The target is a gp53-like domain-containing protein from Xenorhabdus.

Target sequence: MRNFESQLTESGYQKLPSGLIIQWGRVHGETATLGAGKNDWYQSQRMFAFPIQFPSKCISLTNSVLNGGTSRQWVLIAITKIVDQKSAELLIQSLYEPSYPPVVTYMAIGY

Starting minibinder: MNTLEEIMEENYKQQEQQSELFDFLEELAKEEGEGLKYVLEMLKEAQKNMKQNRKQFEEGLKDQ

The two are predicted to dock like this:
């Protein structure tokens, strides 16, 4: 009988029989600020780590911004970028000056 | 990729990737079962949120 290691918490992971590992978590972004460049909107960037390191690589990374209300605070989009087997980058773009950083959830898949 | 247009394009690509991931894991769940149910529910909620964020952002741009 096979057991597949998991940590089913707010930031956690699930190993699969196929050898894939799925990881998820919450990242508190940084409050976006007007950049020094030529942009007329607010930006932030931060690094974050997965709950465990993938043995070989992260192959897919998705995100979702929590608290997607209708006020100007929530007129924003996010992207994530894979950096290596254990880490990624979160980029926030906000159309208006935010009062506080968003919380972003992610899901990573790899092996 | 630093322009707003580039960021919005990457955001679209990640939205498409999220849908593709859901489809892949839904098919995989037929063979690998119960552990994926929680994951699939999270992806579906994430998909809704990403679409809503994008929509609000696009509407905000029109108001400028």
């Amino acid at each position: 009988m096979r057991n597949f290691e998991s940590q089913l918490t707010e930031s956690g992971y699930q190993k699969l029989p196929s050898g894939l590992i799925i990881q998820w978590g919450r990242v508190h972004g940084e409050t976006a600020t007007l950049g020094a460049g030529k942009n007329d909107w607010y930006q932030s960037q931060r690094m974050f780590a997965f709950p465990i390191q993938f043995p070989s690589k992260c192959i897919s990374l998705t995100n979702s911004v929590l608290n997607g209300g209708t006020s100007r605070q929530w007129v924003l989009i996010a992207i994530t970028k894979i950096v290596d087997q254990k880490s990624a980058e979160l980029l926030i773009q906000s159309l208006y000056e935010p009062s506080y950083p968003p919380v972003v959830t992610y899901m990573a898949i790899g092996y | 990729m630093n322009t707003l247009e580039e960021i919005m394009e990457e955001n679209y690509k990640q939205q498409e990737q999220q849908s593709e991931l859901f489809d892949f894991l839904e098919e995989l769940a037929k063979e690998e079962g119960e552990g994926l149910k929680y994951v699939l529910e999270m992806l579906k909620e994430a998909q809704k949120n990403m679409k809503q964020n994008r929509k609000q952002f696009e509407e905000g741009l029109k108001d400028q």

No experimental measurements are involved: all structures and binding effects are computed predictions.

Q: What happens with N2K in the binder's opening loop, plus A46Y and M50Y in helix 2?

A: Computed binding drops sharply. The original residues only graze the target, Ala46 at Ser64 and Met50 at Asn63 and Ala78. Two tyrosines may crowd this surface, but the model cannot place the binder reliably, and no replacement is tested separately.

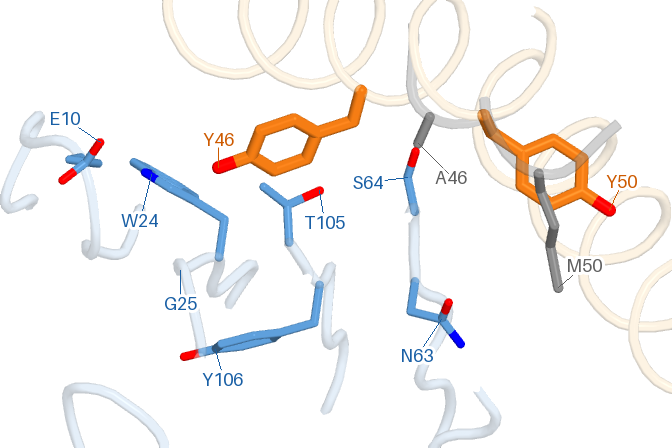
A46Y and M50Y near target Trp24, Asn63 and Ser64, with old side chains gray, new ones orange and target residues blue. These views use one predicted model apiece and draw its polar contacts as dashes; the text goes by what most predictions agree on, which may be fewer bonds.

Q: What does E32N, in helix 1, do?

A: The modelled interaction gets weaker. Glu32 lies against target Pro17 and Ser18, hydrogen-bonding to the serine's backbone and side chain. Asparagine keeps only Pro17, probably because it is too short to reach the serine.

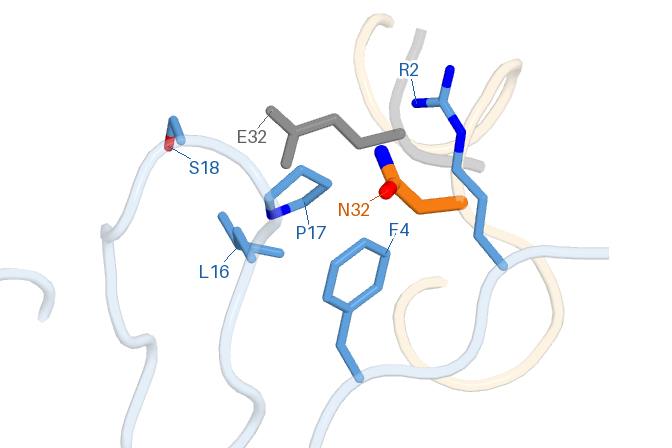
E32N beside target Leu16, Pro17 and Ser18.

Q: How does E10G, in helix 1, fare?

A: Computed binding falls steeply, and the binder's position becomes uncertain. Glu10 rests on target Ile79. Glycine removes that side chain and may also loosen the helix.

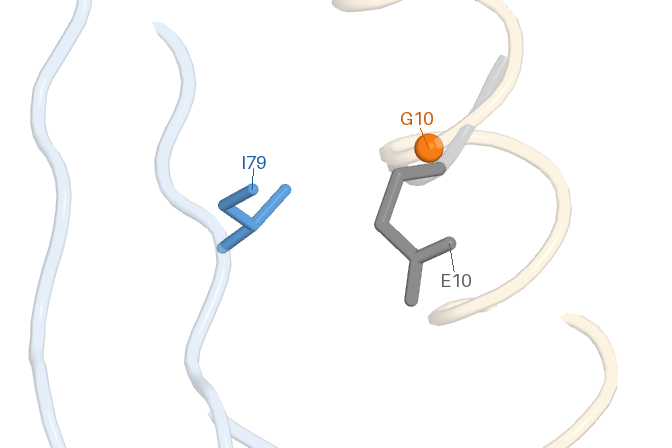
E10G, overlaid on the earlier design's pose, beside target Ile79.

Q: And E32K?

A: The modelled interaction is much weaker, with no dependable arrangement to inspect. Lysine reverses the charge and cannot accept hydrogen bonds as glutamate does, which plausibly costs the link to target Ser18.

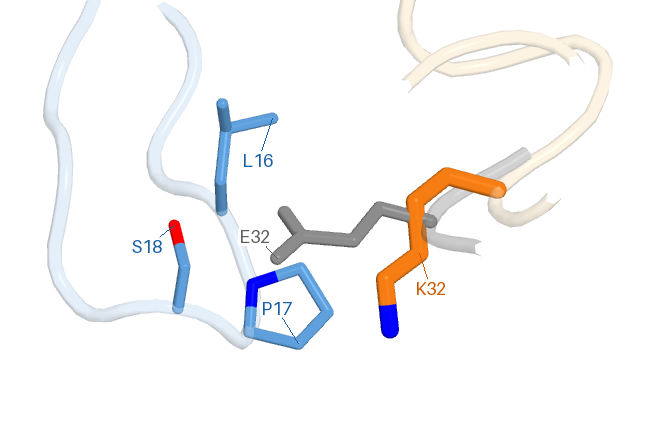
E32K, overlaid on the earlier design's pose, near target Pro17 and Ser18.

Q: What follows from Q14Y in helix 1, with M50G and N53L in helix 2?

A: Computed binding goes far down, leaving the complex poorly defined. Binder Gln14 hydrogen-bonds to target Asn63 and the Thr80 backbone while touching Ile79, and Asn53 meets target Val65. A bulky tyrosine may disrupt those bonds, though any of the replacements could contribute.

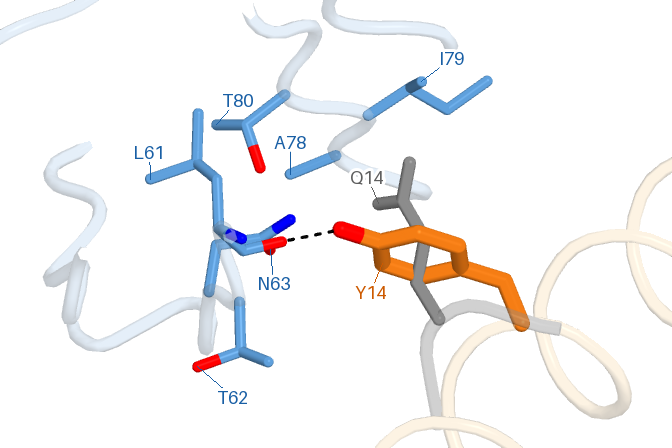
Q14Y near target Asn63, Ile79 and Thr80.

Q: What about L4Y in helix 1, together with E32D and A46R?

A: This design has a far weaker modelled interaction and no trustworthy placement. It enlarges Leu4 against target Trp41, shortens the acid reaching target Ser18, and puts a long, charged residue by target Ser64. These effects cannot be separated.

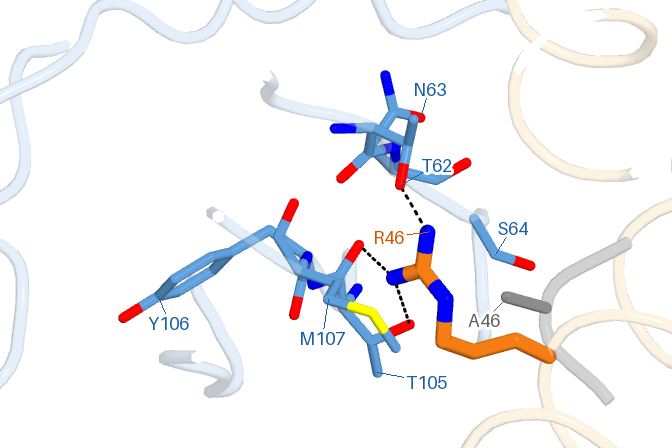
A46R near target Asn63, Ser64 and Met107.

Q: What does Q14N do alone?

A: Computed binding drops heavily, and the model no longer settles on a position. Asparagine retains the amide but is one carbon shorter, so it probably cannot bridge target Asn63 and Thr80.

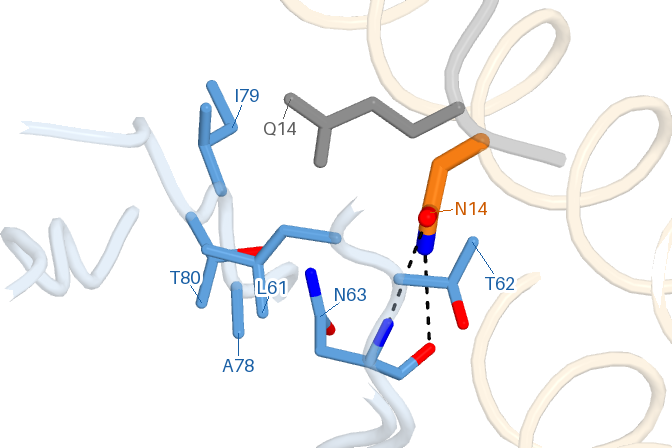
Q14N near target Asn63, Ile79 and Thr80.

Q: How does N11H, in helix 1, compare?

A: The modelled interaction gets stronger, and this becomes the working design. Asn11 touches target Ile77 and hydrogen-bonds to the Ala78 backbone. Histidine gives up that bond here but lies against both Ile77 and Ile79, suggesting that a flat ring covers these greasy side chains better.

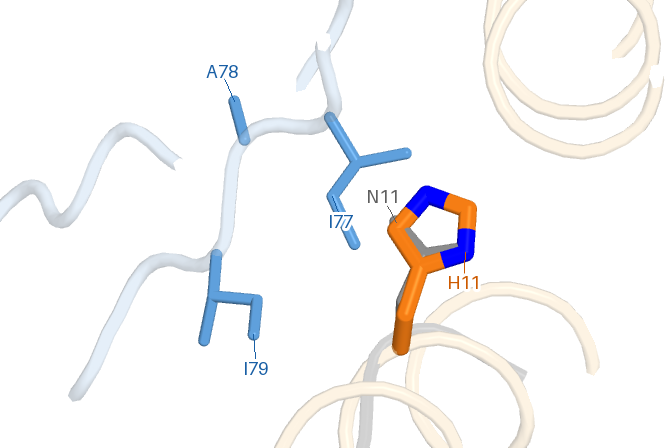
N11H beside target Ile77, Ala78 and Ile79.

Q: What comes of adding I7F in helix 1, with L43A and N49R in helix 2?

A: Computed binding goes up, and all three join the working design. Ile7 touches target Trp41 and Gln93, whereas phenylalanine spreads over Ile77, Ala78, Ile79, Leu91, Ile92 and Gln93. Ala43 has less contact with target Met107 than leucine did, and Arg49 trades hydrogen bonds to target Ser64 and Val65 for contact with Leu66. Binder His11 also bonds to the Ala78 backbone now. The ring's fit on a largely hydrophobic patch is a plausible cause, but it is not isolated.

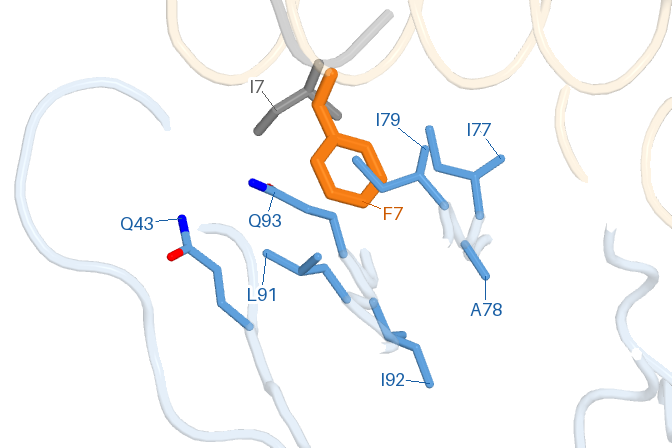
I7F among target Ile77, Ile79, Leu91 and Gln93.

Q: What does Q14N do on this background?

A: The modelled interaction weakens greatly. Asparagine merely brushes target Thr62 and Asn63, losing glutamine's hydrogen bonds and its contact with Ile79. Reach again seems to matter.

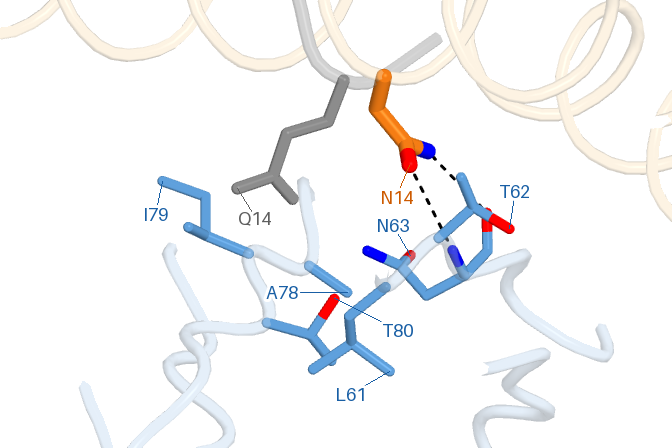
Q14N near target Thr62, Asn63 and Thr80.

Q: What is the effect of A46G?

A: Computed binding goes down. The backbone of Ala46 hydrogen-bonds to target Ser64 in the working design, but glycine scarcely meets that residue. Added flexibility may unsettle helix 2 here.

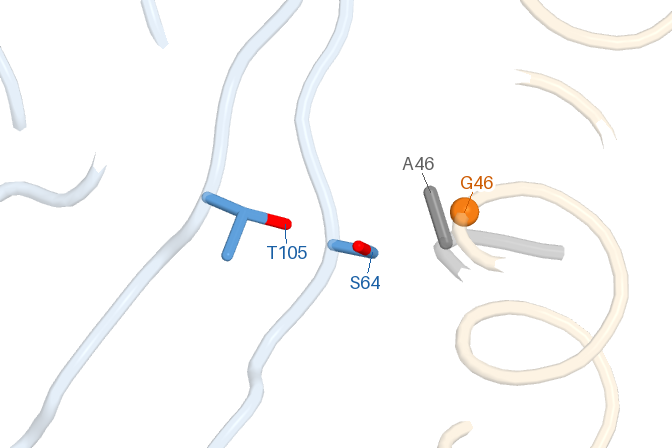
A46G beside target Ser64 and Thr105.

Q: How does E10L fare with V39I and Q56K, both in helix 2?

A: The modelled interaction gets much weaker. Position 10 moves from target Ile79 to Ile77. Ile39 keeps valine's contacts with target Ile22, Trp24 and Met107 and adds the target's Gln14, while Lys56 stays on target Trp74 but loses a hydrogen bond to the Gly69 backbone. The binder shifts, pulling Phe7 off target Ala78 and Ile79. Which replacement drives this is unclear.

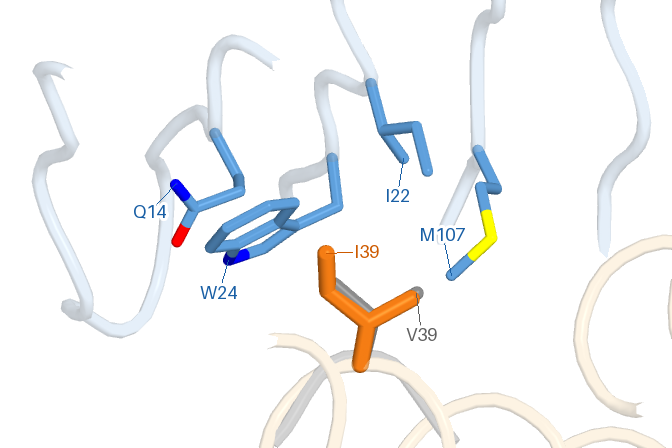
V39I among target Gln14, Ile22, Trp24 and Met107.

Q: What happens with E32Y?

A: Computed binding rises, so the working design takes Tyr32. By this stage Glu32 only skims target Pro17, while tyrosine rests against Met1, Leu16 and Pro17. A broad aromatic face seems to suit this nonpolar patch.

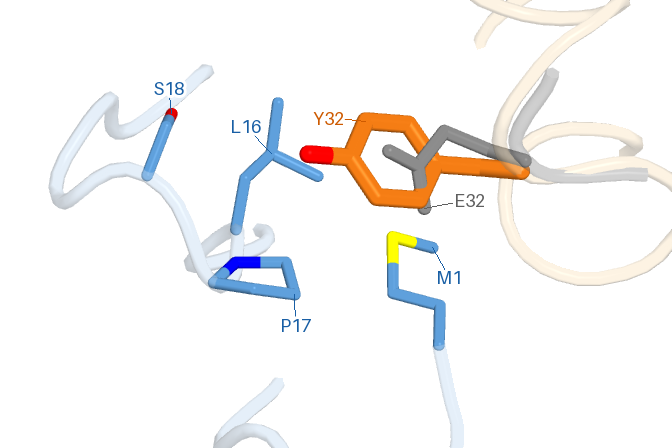
E32Y beside target Met1, Leu16 and Pro17.

Q: With Tyr32 in place, what does Q14N do?

A: Computed binding falls a long way. Asparagine bonds to the backbone of target Asn63 but loses Ile79 and Thr80, so it apparently cannot span the site as glutamine does.

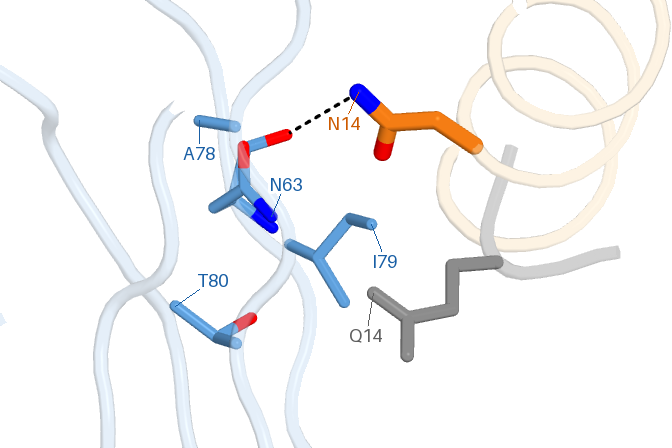
Q14N near target Asn63, Ile79 and Thr80.

Q: What if Q14N comes with V39I and, in helix 2, F57Y?

A: The modelled interaction is far weaker, and the binding geometry is unresolved. Phe57 sits among target Trp41, Val75, Leu76 and Ile77, where a hydroxyl might be unwelcome. However, Q14N alone causes a large loss, so little can be concluded about its companions.

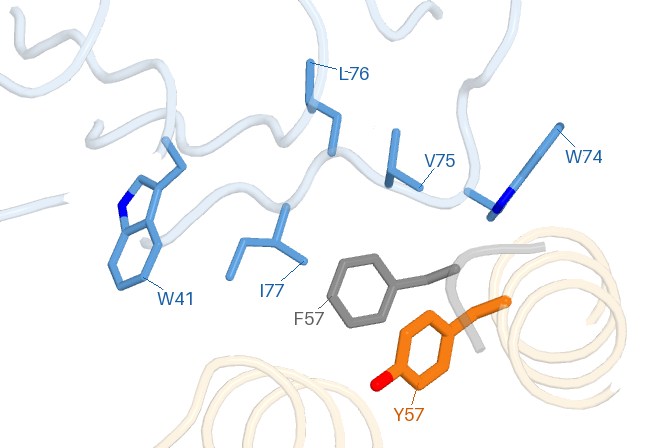
F57Y among target Trp41, Val75, Leu76 and Ile77.

Q: What results from M8W, Q14I and Q18R, all in helix 1?

A: Computed binding declines sharply, without a credible placement. Met8 touches target Ile77 and Gln18 touches target Thr62, and both become larger. Isoleucine cannot make the side-chain hydrogen bonds of binder Gln14, a likely but unisolated cost.

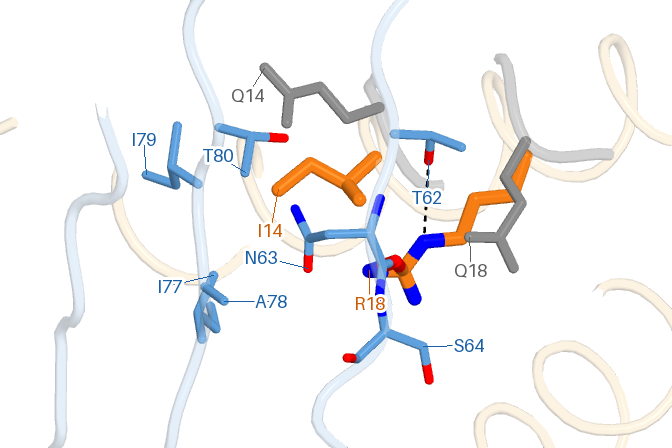
Q14I and Q18R near target Thr62, Asn63 and Thr80.

Q: How does Y32R compare?

A: The modelled interaction becomes much weaker. Arginine retains target Pro17 but loses Met1 and Leu16. As with lysine, a flexible, positive side chain appears ill suited to this patch.

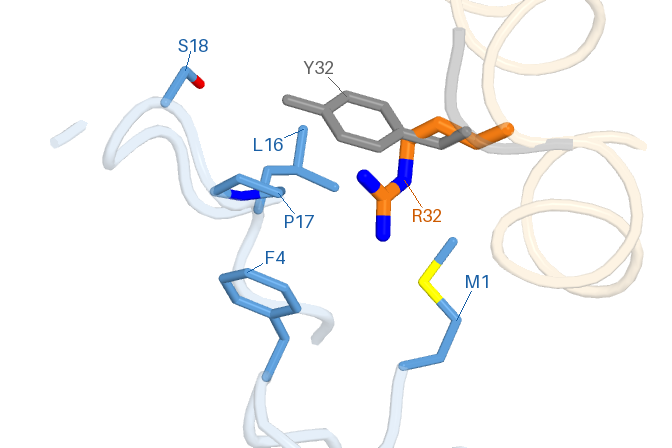
Y32R beside target Met1, Leu16 and Pro17.

Q: What do L4P, H11N and M50T do together?

A: Computed binding goes down substantially. Pro4 keeps target Trp41 but exchanges Gln93 for Leu95. Asn11 preserves histidine's contacts with target Ile77 and Ala78, and Thr50 gains a hydrogen bond to the target Val65 backbone. The binder shifts, however, and Met8 leaves target Ile77. Proline may distort helix 1, but the contacts do not identify a cause.

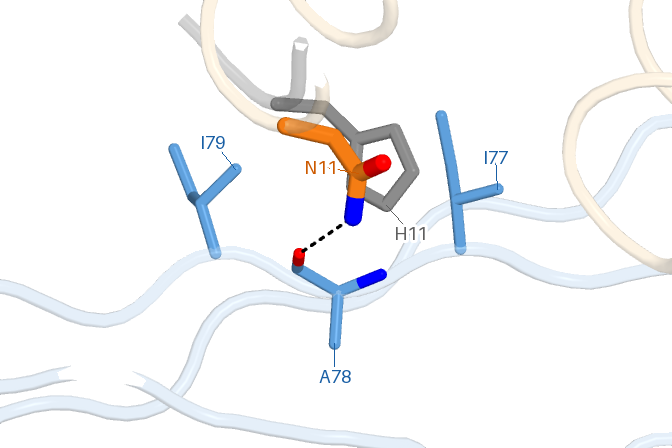
H11N beside target Ile77, Ala78 and Ile79.

The best design overall carries I7F, N11H, E32Y, L43A and N49R. Its computed binding is far stronger than the starting design's, and its interface is predicted with confidence.

Final sequence: MNTLEEFMEEHYKQQEQQSELFDFLEELAKEYGEGLKYVLEMAKEAQKRMKQNRKQFEEGLKDQ

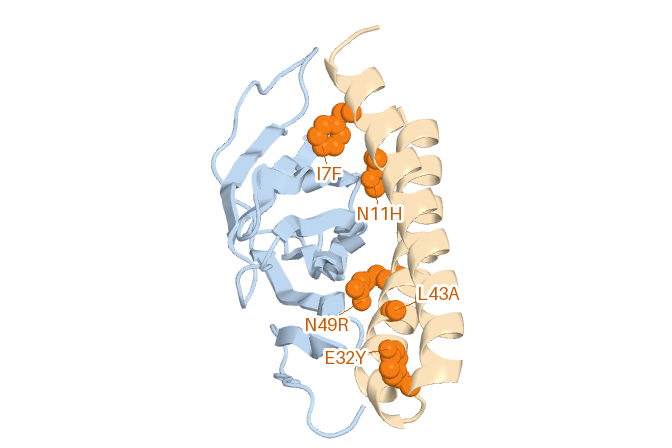
The final complex, with the target pale blue, the binder pale orange and side chains that differ from the start as orange spheres.

The predictions favor glutamine at binder position 14, long enough to link target Asn63 and Thr80. They also favor rings on nonpolar surfaces: His11 by target Ile77, Tyr32 on target Met1, Leu16 and Pro17, and probably Phe7 around target Ile79 and Leu91, though it is tested only in combination. On helix 2, Val39 and Met42 cover target Trp24 and Met107, and Phe57 covers target Trp41 and Val75 to Ile77. These hydrophobic contacts look worth keeping, although none is tested alone. The models argue against shortening binder Gln14, placing glycine at 10 or 46, and putting asparagine or a positive charge at 32.